Student: The target is holo-[acyl-carrier-protein] synthase from Burkholderiaceae: MAIYGIGTDIVQVSRVAAVMTRTNGRFAEKVLGPDELRVYHARHARSAARGLAFLATRFSAKEAFSKAIGLGMHWPMTWRALQTLNKPSGEPMVVASGELAEWLDARGITARVTISDERDYAVSFVIAETAQAGAADIAE

The starting binder is a 116-residue nanobody: QLQLVESGGGLVQAGGSLRLSCTASGSYIIIGWFRQGPGKEREFVAYINWSGGSTYYADSVKGRFTISRDNAKNTLYLQMNSLKSEDTAVYYCAAVVPGERLELVWGKGTRVTVSS

Predicted starting complex, target first:
Amino acid sequence: MAIYGIGTDIVQVSRVAAVMTRTNGRFAEKVLGPDELRVYHARHARSAARGLAFLATRFSAKEAFSKAIGLGMHWPMTWRALQTLNKPSGEPMVVASGELAEWLDARGITARVTISDERDYAVSFVIAETAQAGAADIAE
Amino acid sequence: QLQLVESGGGLVQAGGSLRLSCTASGSYIIIGWFRQGPGKEREFVAYINWSGGSTYYADSVKGRFTISRDNAKNTLYLQMNSLKSEDTAVYYCAAVVPGERLELVWGKGTRVTVSS
């Protein structure tokens, strides 16, 4: 399969914390899809720090994905349309819904995600691949 | 500025093996191998995650190729076994490097030719 695009993103956990404070926690609901939000609440129930770390990783994964597909946060790419979930093995996987899923299917795009979370940062790396001829240029 | 230097390419018969190396001059977060065959688009081969050492492979190379690294030498390896003619390509090392923004840096590539 040919590379459609590559995206990276890094976010400071403290920046996510500040946005959560300013929005009275509503930022998580705006960013996380329904399955991610359930995991967030489970993590947050164990500790605020675990919830925050999870949110930061999924925020960075959505940013990296948006770059890899070349759309940024423009239709059909929305925060909640793209989820990063874990397989039973613990391996992360991307799951798209709605118009985003249709947009990806029309182009034969699949994606791989890698997340590296440090104490103070979340880093995501996304490779978008396609079997279709004329794959897009590799993006930063 | 990070430099990536690939080596180990060459001519090999189908069914044979080669080991590619990529030496990095500095720090990176994620590093991997990509390839571009004659008249083809560049494709993903394998990468390794910095923190966990987790490895990921393209379906076309799973079970035949193994990515590894030697942190003391700051060197990435690609062990290629059971080589096929469709593995003929220029192989590139690429790394995600820290900076004001994350950047993707590419090596110059090393040529692998698999003869039937």

Where do they meet?

Tutor: Mostly along the target's β-strands. All structures and effects on binding here come from computed models of the complex, not measurements. Numbering is sequential along each chain, with no antibody scheme.

Binder F34, F44 and Y47 cover a largely hydrophobic surface that includes target I3, I6, F125 and I127. Binder I30 and V96 also meet target F125, while binder L102 lies across target T8, D9 and I10. Binder R42 forms a backbone hydrogen bond with target I3.

Student: Each trial mutates the best binder so far, the parent. Would G52->S make the starting binder better?

Tutor: Probably not; it looks worse. Binder G52 has no steady target contact, and the serine variant cannot be placed confidently. Glycine may allow a loop shape that serine disfavors, but the contacts offer no explanation.

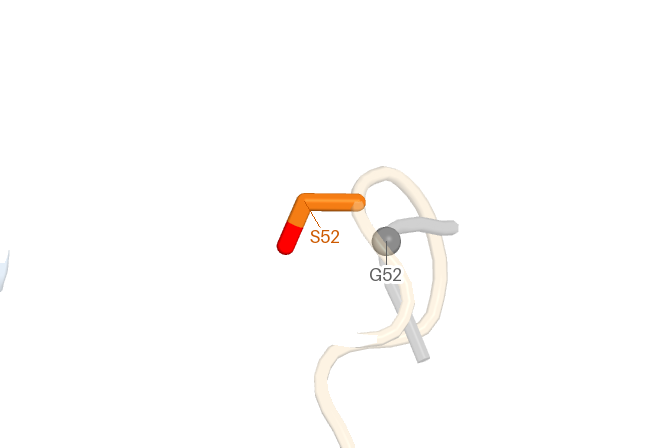
G52->S, with the old residue gray and the new orange; target residues, blue in close-ups, are too distant to appear here. These views use one predicted model apiece and draw its polar contacts as dashes; the discussion ignores those that don't recur across predictions.

Student: Does R101->K compromise binding relative to the parent?

Tutor: Yes, it is predicted to. Lysine keeps the positive charge, yet no reliable pose emerges. Binder R101 has no stable contact to lose, so the cause is unclear.

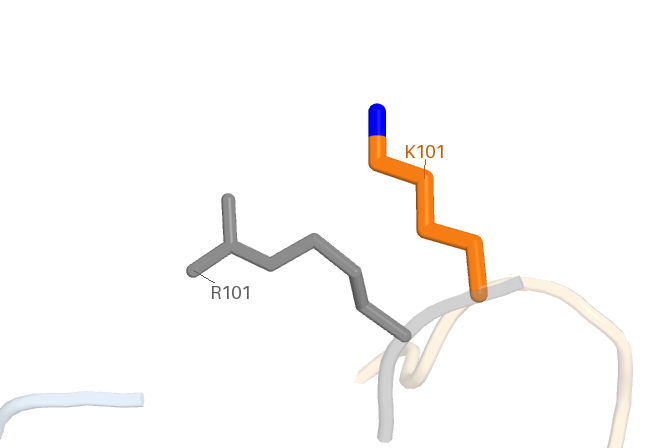
R101->K overlaid on the parent's pose, with no target residue near enough to draw.

Student: What does I30->W/S51->H/L102->Y/L104->I do to affinity?

Tutor: It sharply reduces predicted affinity. All four positions touch the target in the parent, including binder S51, which hydrogen-bonds to target S116, and binder L104, which rests on target I6. Three new rings may crowd the interface, but the variant's placement is uncertain and no single mutation can be blamed.

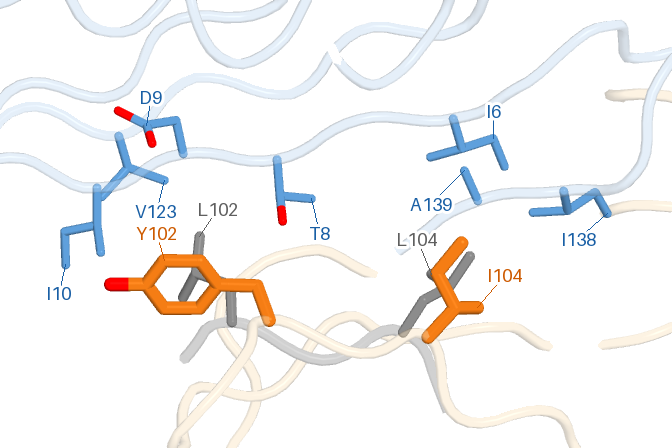
L102->Y/L104->I overlaid on the parent's pose, near target I6, T8, D9 and I10.

Student: Would Y47->P improve the binder?

Tutor: Probably not; the prediction is worse. Binder Y47 spreads over target T114, F125 and I127, and with proline there is no convincing pose. Proline removes the aromatic ring and a backbone hydrogen-bond donor, so both packing and the binder's own strand could suffer.

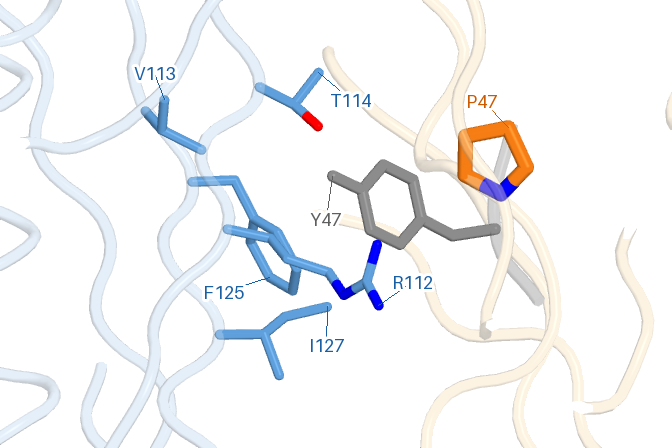
Y47->P beside target T114, F125 and I127.

Student: Does I30->Q/N49->L/P98->L/E100->G compromise binding?

Tutor: Yes, severely, by prediction. Binder I30 touches target F125, binder N49 only grazes target residues 114 to 116, and the other two have no steady partners. Polar glutamine may suit the phenyl ring poorly, but with four mutations and no dependable pose, that is conjecture.

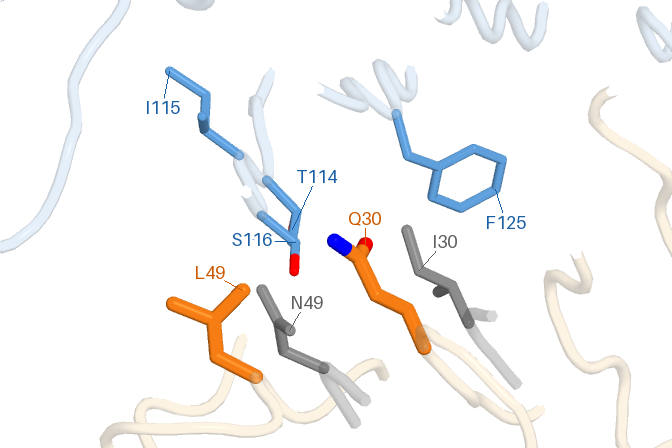
I30->Q/N49->L beside target T114, I115, S116 and F125.

Student: What happens to affinity with Y47->R/S51->Y/Y56->R/L102->I?

Tutor: It is expected to fall steeply. The binder trades two tyrosines near target T114 for positive charges, replaces the serine bonded to target S116, and reshapes the side chain over target T8 to I10. The complex is too uncertain to separate these effects.

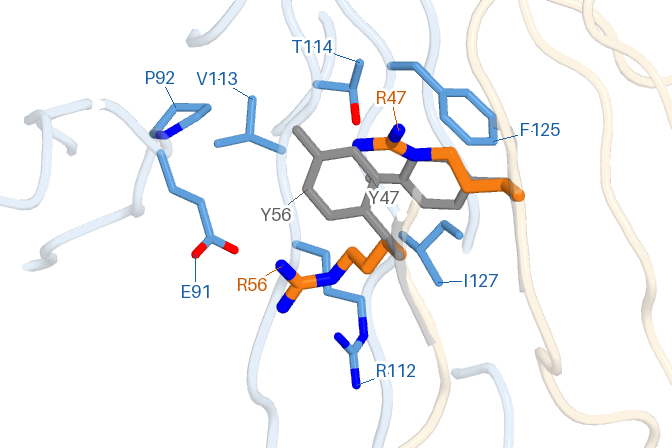
Y47->R/Y56->R overlaid on the parent's pose, near target E91, R112, T114 and F125.

Student: Would Y47->R alone make the binder better?

Tutor: Probably not; it looks far worse. Again no pose is trustworthy. A charged, flexible side chain is probably a poor substitute for a ring against target F125 and I127, and nearby target R112 may repel it.

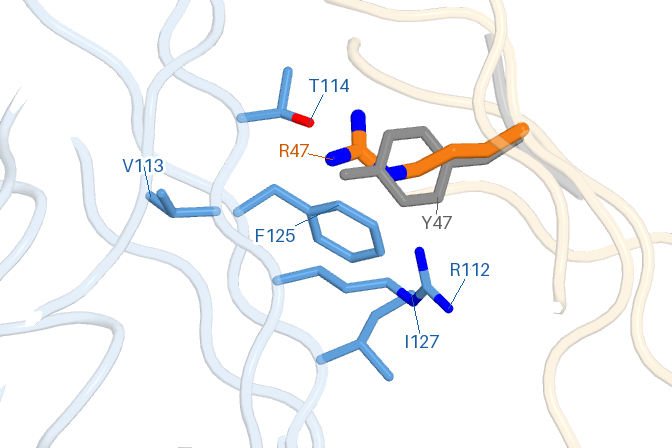
Y47->R overlaid on the parent's pose, near target R112, F125 and I127.

Student: Does L102->A compromise binding relative to the parent?

Tutor: No, it is a large predicted improvement. Alanine still lies against target T8, D9 and I10, but the pose shifts and its backbone now hydrogen-bonds to T8. The smaller side chain plausibly lets the binder's main chain approach the target strand. This variant becomes the parent.

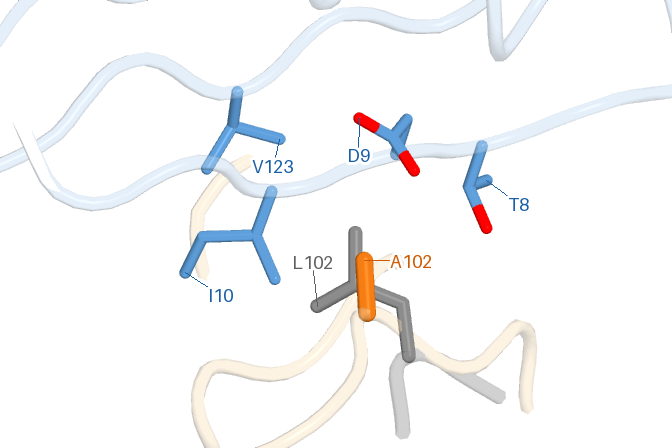
L102->A beside target T8, D9, I10 and V123.

Student: What does I30->F/N49->V/W50->R/S51->Q do to affinity?

Tutor: It raises predicted affinity, and all four mutations carry forward. Binder F30 keeps target T114 and F125 and adds I115, S116 and V123. Binder R50 forms a salt bridge with target E118, where tryptophan had no steady partner, and binder Q51 hydrogen-bonds to target S116.

There are losses too: binder V49 cannot make asparagine's hydrogen bond to the target I115 backbone, and binder A102 stops packing against target T8. No one mutation can take the credit.

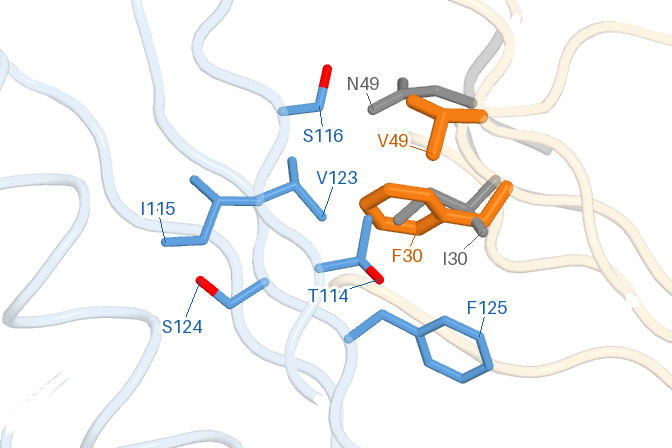
I30->F/N49->V beside target T114, I115, S116, V123 and F125.

Student: Would V96->E improve on this parent?

Tutor: Probably not; it looks much worse. Binder V96 sits against target T8 and F125. The variant has no reliable placement, but glutamate there would probably bury a charge without a partner.

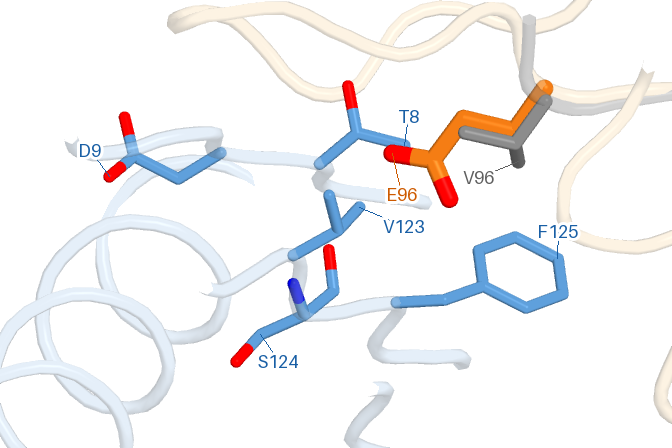
V96->E overlaid on the parent's pose, near target T8, D9 and F125.

Student: Does I29->L/V49->E/R50->W/A102->L compromise binding?

Tutor: Yes, the predicted loss is large. The binder adopts a different pose, losing the salt bridge to target E118 and the backbone hydrogen bond to target T8. Binder residue 29 moves from target V123 to I6 and F125, binder W50 meets target I6, and binder L102 lands on target R112 to T114 and I127. Binder E49 even pairs with target K67, but new contacts need not mean a better interface.

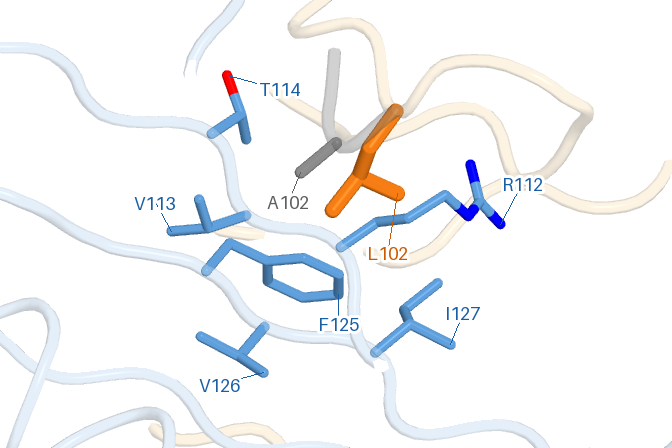
A102->L with the parent overlaid on the variant's pose, near target R112, V113, T114 and I127.

Student: What does Y47->R do to affinity in the current parent?

Tutor: It greatly reduces predicted affinity here too. Arginine keeps tyrosine's hydrogen bond and packing with target T114 but loses F125 and I127. Binder F44 also leaves target R112. New contacts from binder Y56 to target R112 and binder A102 to target T8 do not compensate. This suggests that tyrosine's hydrophobic coverage matters beyond its hydrogen bond.

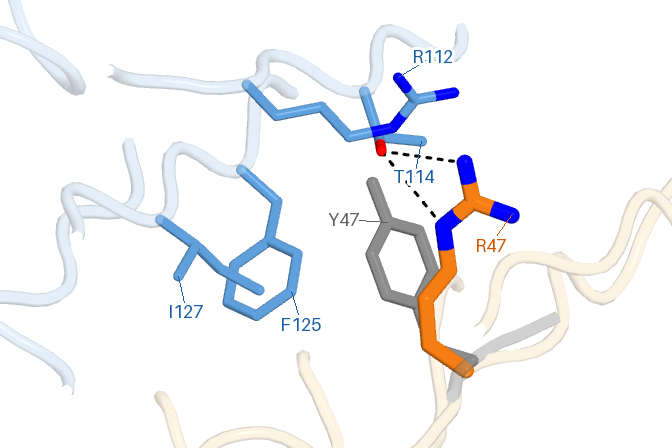
Y47->R beside target R112, T114, F125 and I127.

Student: Would A102->L by itself make the binder better?

Tutor: Probably not; it looks far worse. Leucine touches more of the target, covering T8 and V123 as well as D9 and I10, but the backbone hydrogen bond to T8 disappears. The swap in both directions supports the idea that a small residue makes room for that bond.

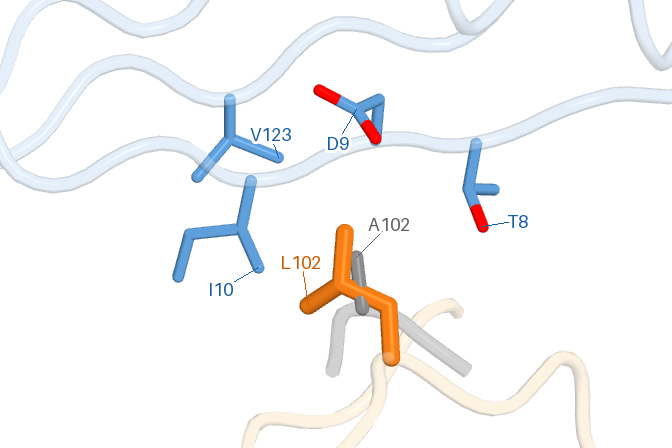
A102->L beside target T8, D9, I10 and V123.

Student: Does F30->I compromise binding relative to the parent?

Tutor: No, predicted binding improves, making this the new parent. Isoleucine touches only target T114 and F125, but binder Y47 gains packing against target R112, and binder A102 regains it against target T8. Less bulk may let the rest of the interface settle. With I30 restored, the earlier gain appears to belong to the mutations at 49, 50 and 51 as a group.

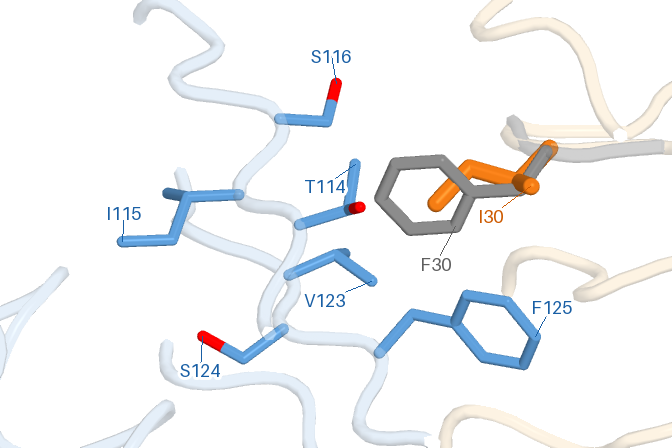
F30->I beside target T114, I115, S116, V123 and F125.

Student: How does Y56->L affect affinity?

Tutor: It lowers the expected affinity. Binder Y56 only brushes target E91 and T114. Leucine packs against target R112, while binder Y47 loses its contact with that residue, so the new interaction may displace a more useful one.

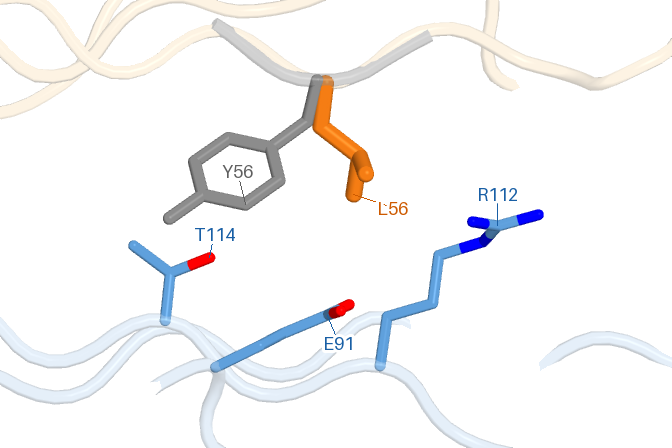
Y56->L beside target E91, R112 and T114.

Student: Would E100->W/R101->Y/A102->N/E103->R improve the binder?

Tutor: Probably not; it looks much worse. Binder W100 reaches target Q12, while positions 101 and 103 make little or no contact before or after. Binder N102 hydrogen-bonds to target D9 and the I10 backbone, but the backbone bond to target T8 is gone. That fits a preference for alanine, although the other mutations may contribute.

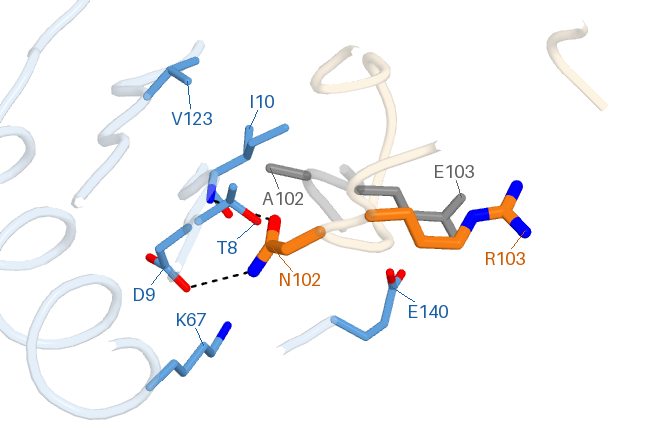
A102->N/E103->R beside target T8, D9, I10 and E140.

Student: Does I30->T compromise binding?

Tutor: Yes, heavily, in the prediction. Threonine keeps target F125 but loses T114. Binder Y47 also parts from target R112, and binder R42 from target I138. Though branched like isoleucine, threonine is perhaps too short and polar to fill this spot.

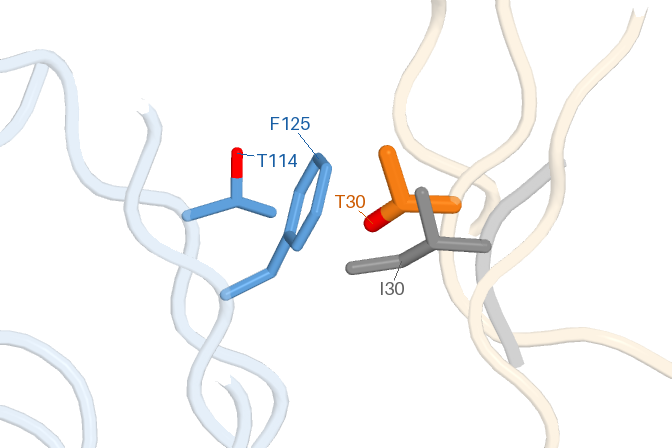
I30->T beside target T114 and F125.

Student: What does V96->A do to affinity?

Tutor: It cuts predicted affinity sharply. Alanine loses target F125 and scarcely reaches T8. Binder L104 picks up F125, but binder R42, Y47 and A102 lose packing against target I138, R112 and I10, respectively. Valine's two methyl groups seem to help seat the wider interface.

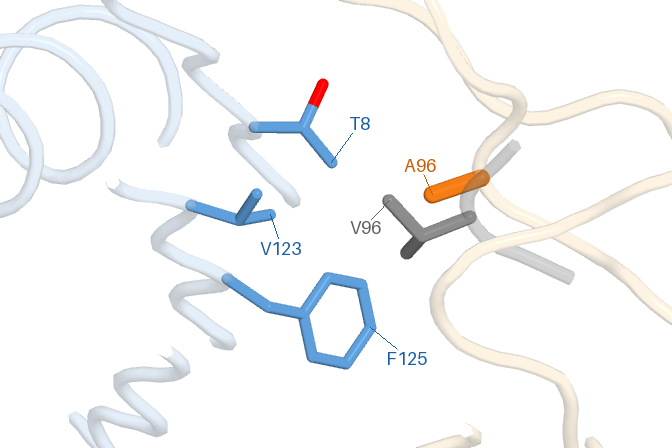
V96->A beside target T8, V123 and F125.

Student: Which design comes out best overall?

Tutor: The one carrying N49->V/W50->R/S51->Q/L102->A. It is predicted to bind far better than the start, with a confidently modelled interface. Its sequence is: QLQLVESGGGLVQAGGSLRLSCTASGSYIIIGWFRQGPGKEREFVAYIVRQGGSTYYADSVKGRFTISRDNAKNTLYLQMNSLKSEDTAVYYCAAVVPGERAELVWGKGTRVTVSS

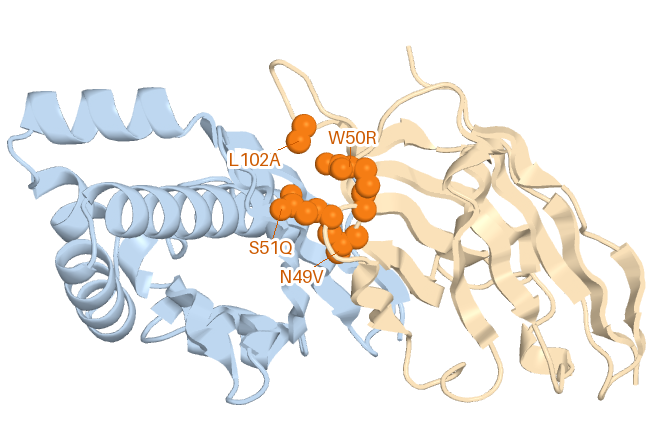
The final complex, with the target pale blue, the binder pale orange and side chains that differ from the start as orange spheres.

Student: What does this target want from a binder?

Tutor: The predictions favor hydrophobic coverage of its strands. Binder Y47 supplies a ring over target R112, F125 and I127, plus a hydrogen bond to T114. Medium, branched, nonpolar side chains suit binder positions 30 and 96, both against target F125. Binder I29, F34, F44, L104 and W106 extend the packing, though none is tested alone.

They also favor alanine at binder 102, apparently so its backbone can bond to target T8, while binder R42 pairs with the target I3 backbone. Binder V49, R50 and Q51 are favored together, with R50 forming a salt bridge to target E118.

They argue against arginine or proline at binder 47, glutamate or alanine at 96, threonine or phenylalanine at 30, and leucine at 56 or 102. Even binder G52 and R101, without steady target contacts, are not free to change. At 30 and 102 especially, the predictions favor a side chain that fits over one that touches more of the target.